Researcher: The target is deoxyribose-phosphate aldolase from Desulfuromonadales.

Target sequence: MTSPAPFIDHTLLQAVATTADIHRLCEEAVEYGFAAVCIPPVYVTQAADLLYGSGVAVATVVGFPLGYQPPAQKAAEAAAAVSAGAGEIDMVIHLGAVREGRFDAVTEEIRQVVRAARGAVVKVIIECCYLGDDQKRTLVDCVVAGGAAYVKTSTGFGSGGATLDDVRLLVTAAAGRIQVKAAGGIRDWSACQPLLAAGATRIGTSAGIAIVAGWQASLGGCQ

Starting minibinder sequence: DPDTRRLVRMGTHMVRVVRAVERGSPQWLRPLGILRAYAEALRSRPGPEVREVVAAYRELDALAR

Structure prediction before any mutation:
């Protein structure tokens, strides 16, 4: 059975997060061998310093969580995050543009963020809980055309989180052109395992330690 | 080059994933296939980090055979 640790973006995005919380999060990410930490933009420099040389990436958010910042402001957020030491950027699309069917505008804002990210990995949050299946498929094409590396299901702040059906749909639509990150409400191994089996290659969660513990228990308890 | 940096980051992540997966499990070949795609995109690009990802892929792929 596959360890979930290298798939996990160890996430702390609560409004009240402190420098002490970020320090602990970074220590945990190194200890467990998580893929990245995902943290508020104001803490990117701290995380980059703490994680230097560790192999754990620094991820942060852009246009988060509502996605309604102008594209130039999202690009500026991405540039600032990268200058501060982020290697990965999770951006939120303009959901109002999707509702109006303005998919070319969505592709263009993604392209602007990707350019501003200067080689950082860009993951594009589409907030699946507000979308129909055809919109999800079209947005996968927008993410590909924009030059980003991931489509990501959810902010974790919307009306719903990751679902197995959405991950399956996104993986099929991606057809290997981009990767899928699942996030939102993934609290234990039983929730995480089906999403990995469906083809997600990153899991955004605040419960990474509980997920690893549940995975370890499954090795000893089930044959 | 920004494209190369992105591909190196993705490839490096997938190397860690493939090394962490239990060898011989049914789930090993999917991450290896993903790593293969990044290694192929990197093959003609310059730099020591590119060579590390490509070399790691070749080592891991040889173990699959």
């Amino acid at each position: 059975m596959t360890s979930p640790a290298p798939f996990i973006d160890h996430t702390l995005l609560q409004a009240v997060a402190t420098t002490a919380d970020i320090h602990r999060l970074c220590e945990e990410a190194v200890e467990y061998g998580f893929a990245a930490v995902c943290i508020p933009p104001v803490y990117v420099t701290q995380a980059a310093d703490l994680l230097y040389g560790s192999g754990v990436a620094v991820a942060t958010v852009v246009g988060f969580p509502l996605g309604y910042q102008p594209p130039a402001q999202k690009a500026a957020e991405a540039a600032a995050a990268v200058s501060a030491g982020a290697g990965e950027i999770d951006m939120v699309i303009h959901l109002g543009a999707v509702r109006e069917g303005r998919f070319d505008a969505v592709t263009e804002e993604i392209r602007q963020v990707v350019r501003a990210a200067r080689g950082a990995v860009v993951k594009v949050i589409i907030e699946c809980c507000y979308l129909g299946d055809d919109q999800k498929r079209t947005l996968v094409d927008c993410v590909v055309a924009g030059g980003a590396a991931y489509v990501k299901t959810s902010t974790g702040f919307g009306s719903g989180g990751a679902t197995l059906d959405d991950v399956r749909l996104l993986v099929t639509a991606a057809a290997g052109r981009i990767q899928v990150k699942a996030a939102g409400g993934i609290r234990d191994w039983s929730a995480c395992q089906p999403l990995l089996a469906a083809g997600a290659t990153r899991i955004g969660t605040s419960a990474g330690i509980a997920i690893v513990a549940g995975w370890q228990a499954s090795l000893g308890g089930c044959q | 080059d920004p494209d190369t940096r992105r591909l190196v980051r993705m490839g490096t992540h997938m190397v860690r994933v493939v090394r962490a997966v239990e060898r011989g499990s049914p789930q090993w070949l999917r991450p290896l296939g993903i790593l293969r795609a990044y290694a192929e995109a990197l093959r003609s690009r310059p730099g020591p980090e590119v060579r590390e990802v490509v070399a790691a892929y070749r080592e891991l792929d040889a173990l699959a055979r």

All structures and outcomes here are computed predictions, with nothing measured.

Binder Val17, in the first helix, rests against target Phe7. What does p.Val17Met do?

Modeller: Predicted binding is far weaker, and the mutant has no reliable placement on the target. Methionine is hydrophobic like valine, but may be too long to fit beside Phe7. The starting design remains the running best.

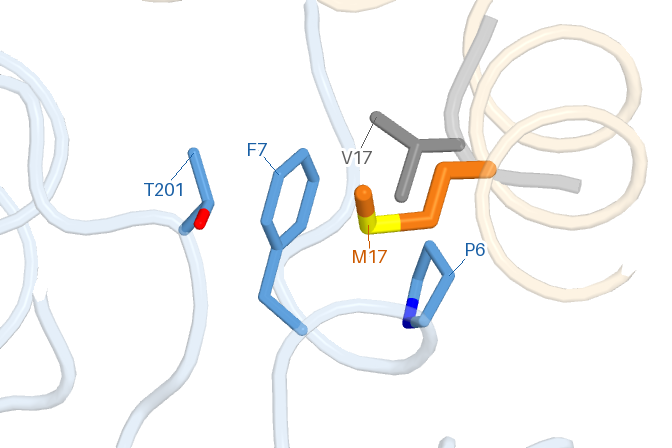
The p.Val17Met site with target Pro6, Phe7 and Thr201, showing the old side chain in gray, the new one in orange and target residues in blue. Dashes in these pictures mark polar contacts in a single prediction; the text follows the consensus of the predictions, so the two can differ.

Researcher: A turn further along, binder Ala20 touches target Pro6. What about p.Ala20Glu?

Modeller: It is strongly disfavored by the calculation, so alanine stays. No dependable bound structure emerges. Putting a charged group against the nonpolar proline ring may strip it of water without giving it a partner.

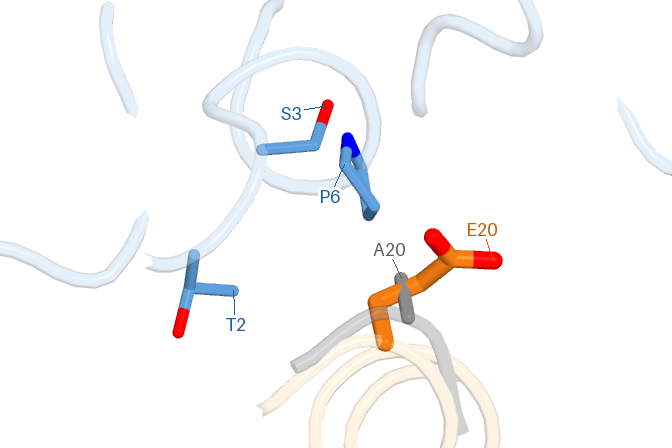
Binder p.Ala20Glu beside target Thr2, Ser3 and Pro6.

Researcher: In the second helix, binder Gln27 only grazes target Thr2. How does p.Gln27Met fare?

Modeller: This mutant is a better predicted binder and becomes the running best. Met27 lies against target Leu196. The gain probably comes from exchanging a largely idle polar side chain for one that can cover nonpolar target surface.

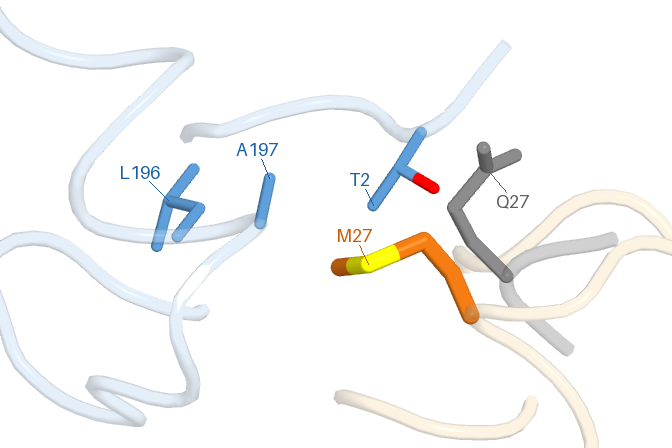
Binder p.Gln27Met with target Thr2, Leu196 and Ala197.

Researcher: With Met27 in place, what happens at the contact between binder Val17 and target Phe7 after p.Val17Leu?

Modeller: The substitution is predicted to destabilize the complex greatly and is dropped. Leu17 touches both Pro6 and Phe7 of the target, but binder His13 loses its hydrogen bond to the Pro6 backbone. In this design, the larger side chain may nudge the helix out of position.

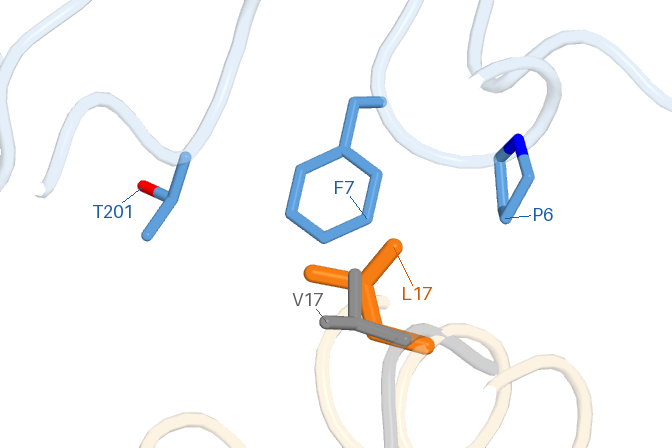
Binder p.Val17Leu near target Pro6, Phe7 and Thr201.

Researcher: Binder Met10, in the first helix, nestles among target Val121, Ala149 and Tyr150. What comes of p.Met10Leu?

Modeller: Predicted binding is stronger, and Leu10 joins Met27 in the running best. It keeps the Val121 and Ala149 contacts but leaves Tyr150. Binder Met14 now meets target Gln179 and Thr201, and binder Arg16 meets target Pro6. Hydrogen bonds to the target backbone are lost, from binder Arg5 to Arg118 and from Arg16 to Phe34 and Gly55. Leucine may fill this nonpolar patch with less flexibility to give up, though the shifts elsewhere could contribute.

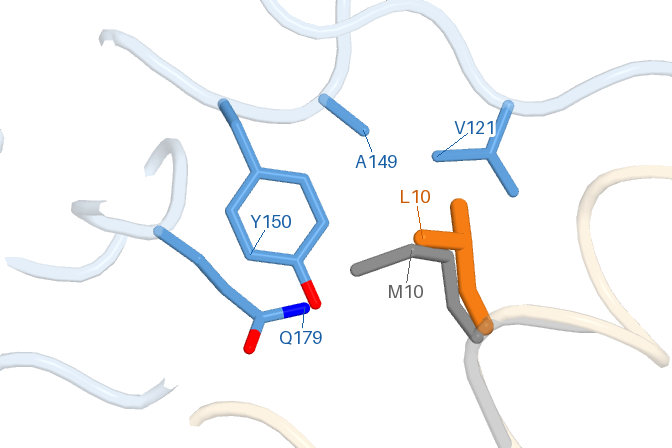
Binder p.Met10Leu among target Val121, Ala149, Tyr150 and Gln179.

Researcher: Binder His13 hydrogen-bonds to the target's Pro6 backbone and to Arg202, which it also leans against. And p.His13Tyr?

Modeller: That mutant is expected to be a far weaker binder, so histidine stays. Tyr13 keeps those contacts, touches target Ala35 and bonds to the backbone of target Thr201. Elsewhere, the contact gains and losses that came with Leu10 are reversed. The larger ring may strain the fit, but the contacts alone do not explain so large a drop.

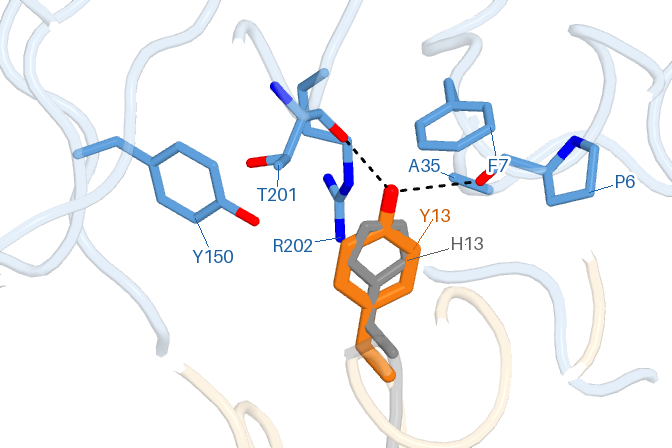
Binder p.His13Tyr with target Pro6, Ala35, Thr201 and Arg202.

Researcher: Early in the first helix, binder Arg5 lies against target Gly119. Does p.Arg5Asn matter?

Modeller: Predicted binding is about the same, and Arg5 is retained. The shorter asparagine hardly reaches Gly119, which suggests that this contact contributes little.

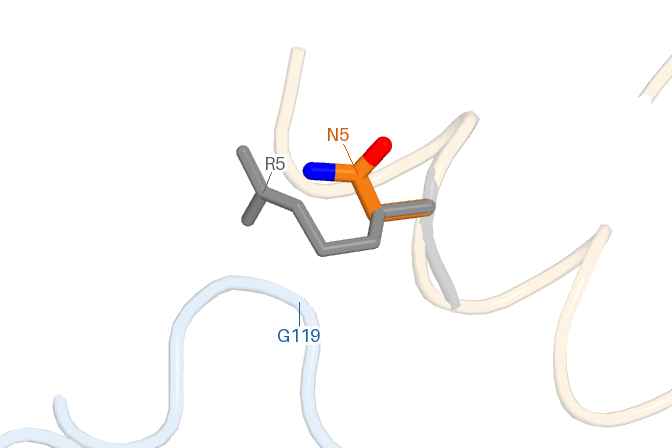
Binder p.Arg5Asn next to target Gly119.

Researcher: Nearby, binder Pro2 touches target Arg118. What is the effect of p.Pro2Thr?

Modeller: The calculation has no real preference, so the running best keeps proline. Threonine touches Arg118 too, so the contact apparently does not need the proline ring.

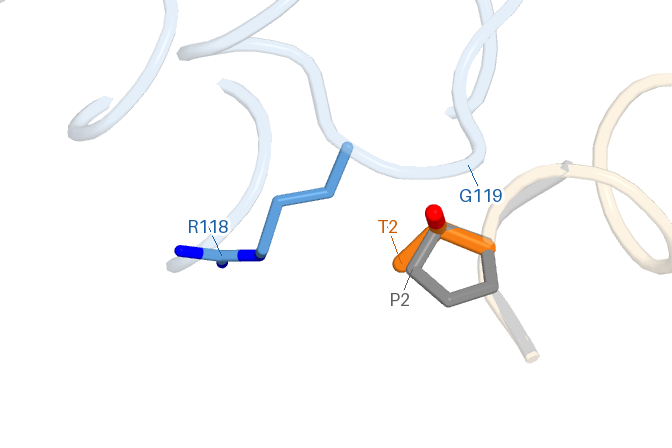
Binder p.Pro2Thr with target Arg118 and Gly119.

Researcher: Binder His13 still links the target's Pro6 backbone and Arg202. How does p.His13Ile turn out?

Modeller: It gives a much poorer predicted binder and is set aside. The binding arrangement becomes uncertain. An isoleucine side chain cannot form hydrogen bonds, so losing the polar links is a likely cause.

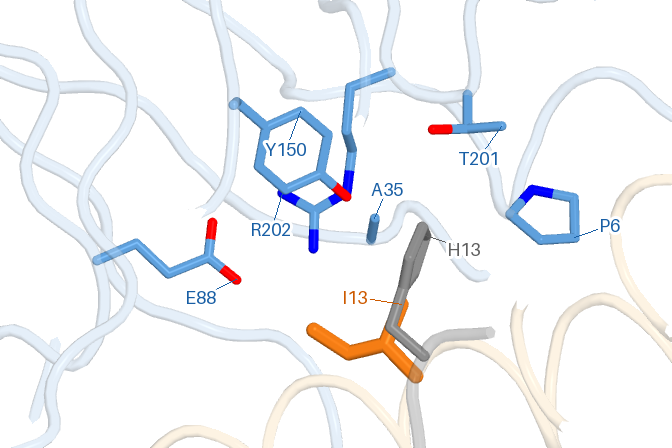
Binder p.His13Ile with target Pro6, Ala35, Glu88, Tyr150, Thr201 and Arg202.

Researcher: Binder Pro31, in the second helix, has no consistent contact with the target. What about p.Pro31Leu?

Modeller: It is predicted to stabilize the complex, and the running best now carries Leu10, Met27 and Leu31. The new leucine reaches target Phe7. Binder Arg5 and Arg16 recover their lost bonds to the target backbone, while binder Met14 leaves target Gln179 and Thr201, and Arg16 leaves target Pro6. Covering the aromatic ring may help, and removing proline may also steady the helix; this mutant cannot separate the two.

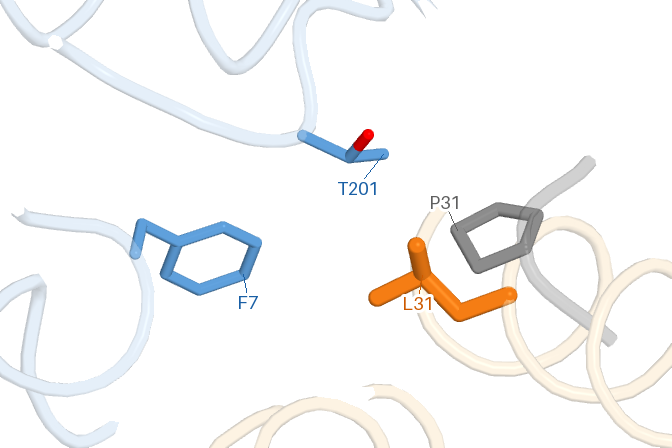
Binder p.Pro31Leu beside target Phe7 and Thr201.

Researcher: Further along that helix, binder Ile34 sits against target Gln179. What follows from p.Ile34Gln?

Modeller: Predicted binding hardly changes, and Ile34 stays. Gln34 only brushes target Gln179 and Thr201. Binder Arg6 takes over from Arg5 in bonding to the backbone of target Arg118 and touches target Val121, while binder Arg16 loses its bond to target Phe34. Close nonpolar contact at position 34 seems dispensable.

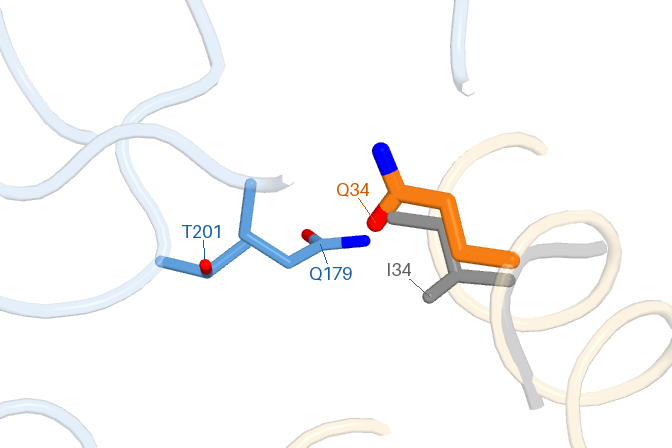
Binder p.Ile34Gln with target Gln179 and Thr201.

Researcher: Back at binder Ala20, against target Pro6, what does p.Ala20Ser do?

Modeller: It is neither favored nor disfavored by the calculation and is not carried forward. Ser20 still touches Pro6 and adds backbone hydrogen bonds with target Thr2 and Ser3. Binder Arg6 again replaces Arg5 at target Arg118. The new bonds, near the target's chain end, may merely replace bonds to water.

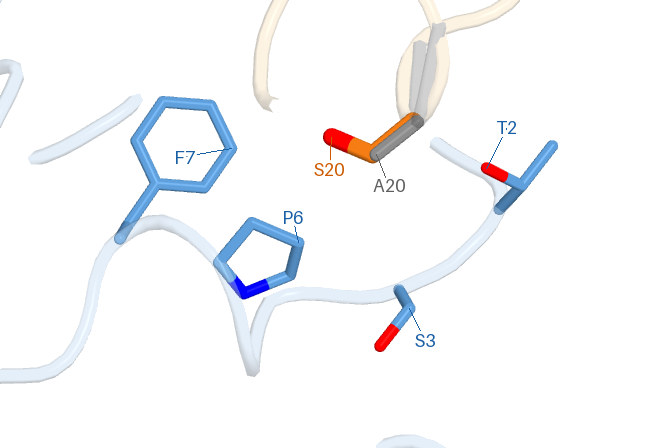
Binder p.Ala20Ser with target Thr2, Ser3, Pro6 and Phe7.

Researcher: Binder Leu10 contacts target Val121 and Ala149. How does p.Leu10Ile compare?

Modeller: The mutant is expected to bind about as well, so Leu10 remains. Ile10 keeps only Val121, which binder Arg6 now also touches. Among other shifts, hydrogen bonds from binder Tyr38 to target Gln179 and from binder Arg16 to target Phe34 disappear. Either branched hydrophobic residue seems adequate for this patch.

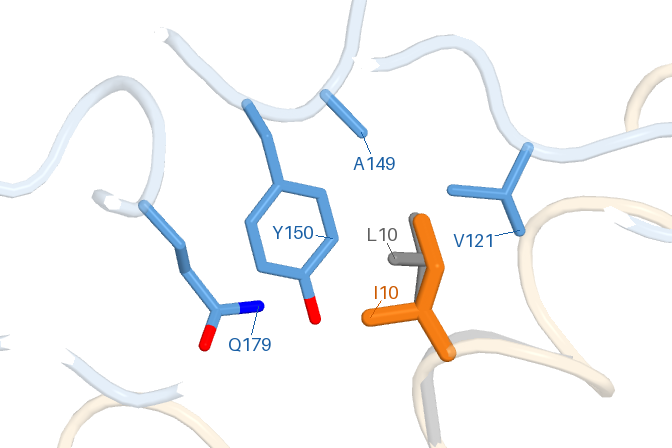
Binder p.Leu10Ile among target Val121, Ala149, Tyr150 and Gln179.

Researcher: Binder Val17 now touches both Pro6 and Phe7 of the target. What does p.Val17Leu do in the current running best?

Modeller: This time predicted binding is essentially unchanged, and valine is kept. Leu17 touches the same residues, and binder His13 retains its bond to the Pro6 backbone. Binder Leu31 loses contact with Phe7, and binder Arg5 and Arg16 lose their bonds to target Arg118 and Gly55, respectively. Leu10 and Leu31 have both arrived since the earlier, large predicted loss. They may let the helix accommodate leucine, but neither can be credited alone.

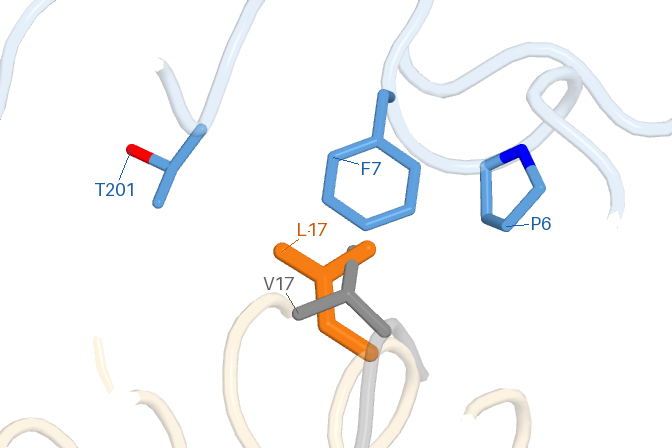
Binder p.Val17Leu with target Pro6, Phe7 and Thr201.

Researcher: Binder His13 bonds to the target's Pro6 backbone and to its positively charged Arg202. What happens with p.His13Glu?

Modeller: Predicted binding is weaker, so His13 stays. Glu13 forms a salt bridge with Arg202 but lacks the Pro6 bond. Binder Arg16 loses its bonds to target Gly33 and Phe34, and binder Val17 leaves Pro6, though binder Arg30 gains contact with target Gly199. Charge pairing apparently cannot replace the way histidine spans this site.

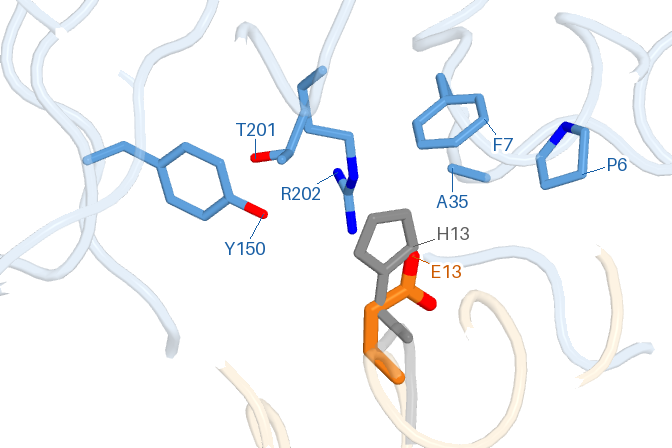
Binder p.His13Glu with target Pro6, Phe7, Ala35, Tyr150, Thr201 and Arg202.

Researcher: Where binder Ala20 meets target Pro6, what is the result of p.Ala20Ile?

Modeller: It gives a comparable predicted binder, and the running best stands. Ile20 touches target Thr2 as well as Pro6. Among several shifts, binder Arg16 trades its bonds to target Phe34 and Gly55 for contact with Pro6. Since isoleucine fits, charge is a likelier problem than size for glutamate here, although that mutant has an earlier background.

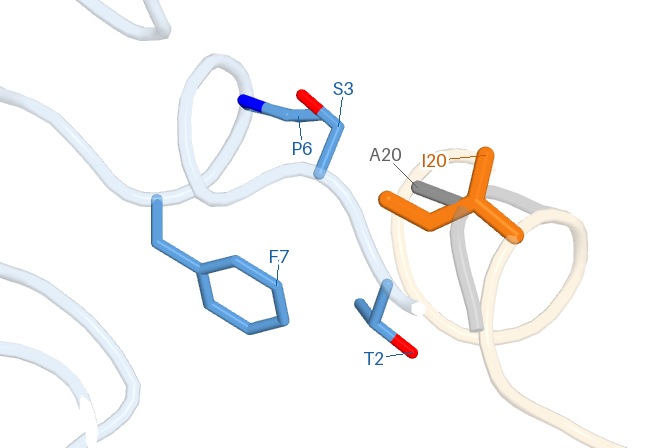
Binder p.Ala20Ile beside target Thr2, Ser3, Pro6 and Phe7.

Researcher: Binder Arg16 hydrogen-bonds to the target backbone at Gly33, Phe34 and Gly55. How does p.Arg16Trp fare?

Modeller: The predicted stability of the complex is much the same, and Arg16 is retained. Trp16 lies across target Pro6, Gly33, Phe34 and Ala35. Its broad ring may bury enough surface to offset the lost hydrogen bonds.

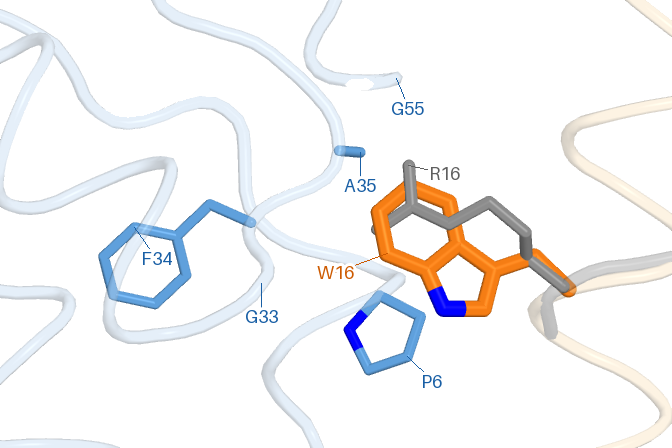
Binder p.Arg16Trp with target Pro6, Gly33, Phe34, Ala35 and Gly55.

Researcher: Which design is best overall?

Modeller: The one carrying p.Met10Leu/p.Gln27Met/p.Pro31Leu. It is expected to be a far stronger binder than the starting design, and its interface is modelled with confidence.

Final sequence: DPDTRRLVRLGTHMVRVVRAVERGSPMWLRLLGILRAYAEALRSRPGPEVREVVAAYRELDALAR

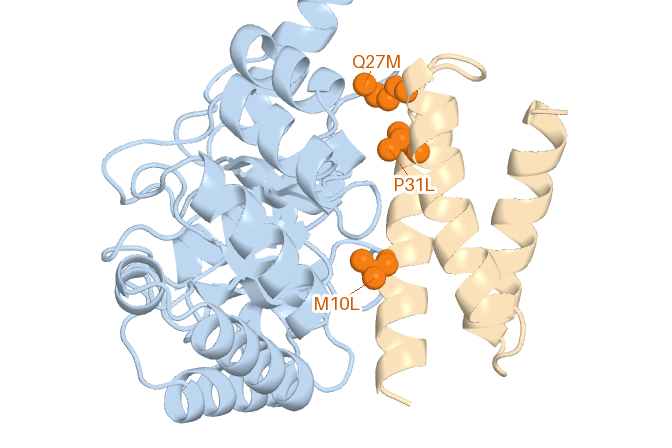
The whole final complex, with the target in pale blue, the binder in pale orange and the side chains that differ from the start as orange spheres.

Researcher: What does this target want from a binder?

Modeller: The predictions favor a first helix anchored by His13, which links the target's Pro6 backbone and Arg202. On one side, they favor leucine or isoleucine at binder position 10, against target Val121. On the other, a compact valine at 17 suits target Pro6 and Phe7. From the second helix, they favor nonpolar side chains that extend the interface: Met27 toward target Leu196 and Leu31 toward target Phe7.

There is more freedom elsewhere in the binder. Position 16 can use arginine's hydrogen bonds or tryptophan's ring, position 20 accepts alanine, serine or isoleucine, and positions 2, 5 and 34 each tolerate the neutral polar replacement tried.

The predictions argue against tyrosine, isoleucine or glutamate at 13, even when new contacts appear. They also disfavor glutamate at 20 and methionine at 17, at least in the starting design. Leucine at 17 is a risk, because its predicted effect depends on the rest of the binder.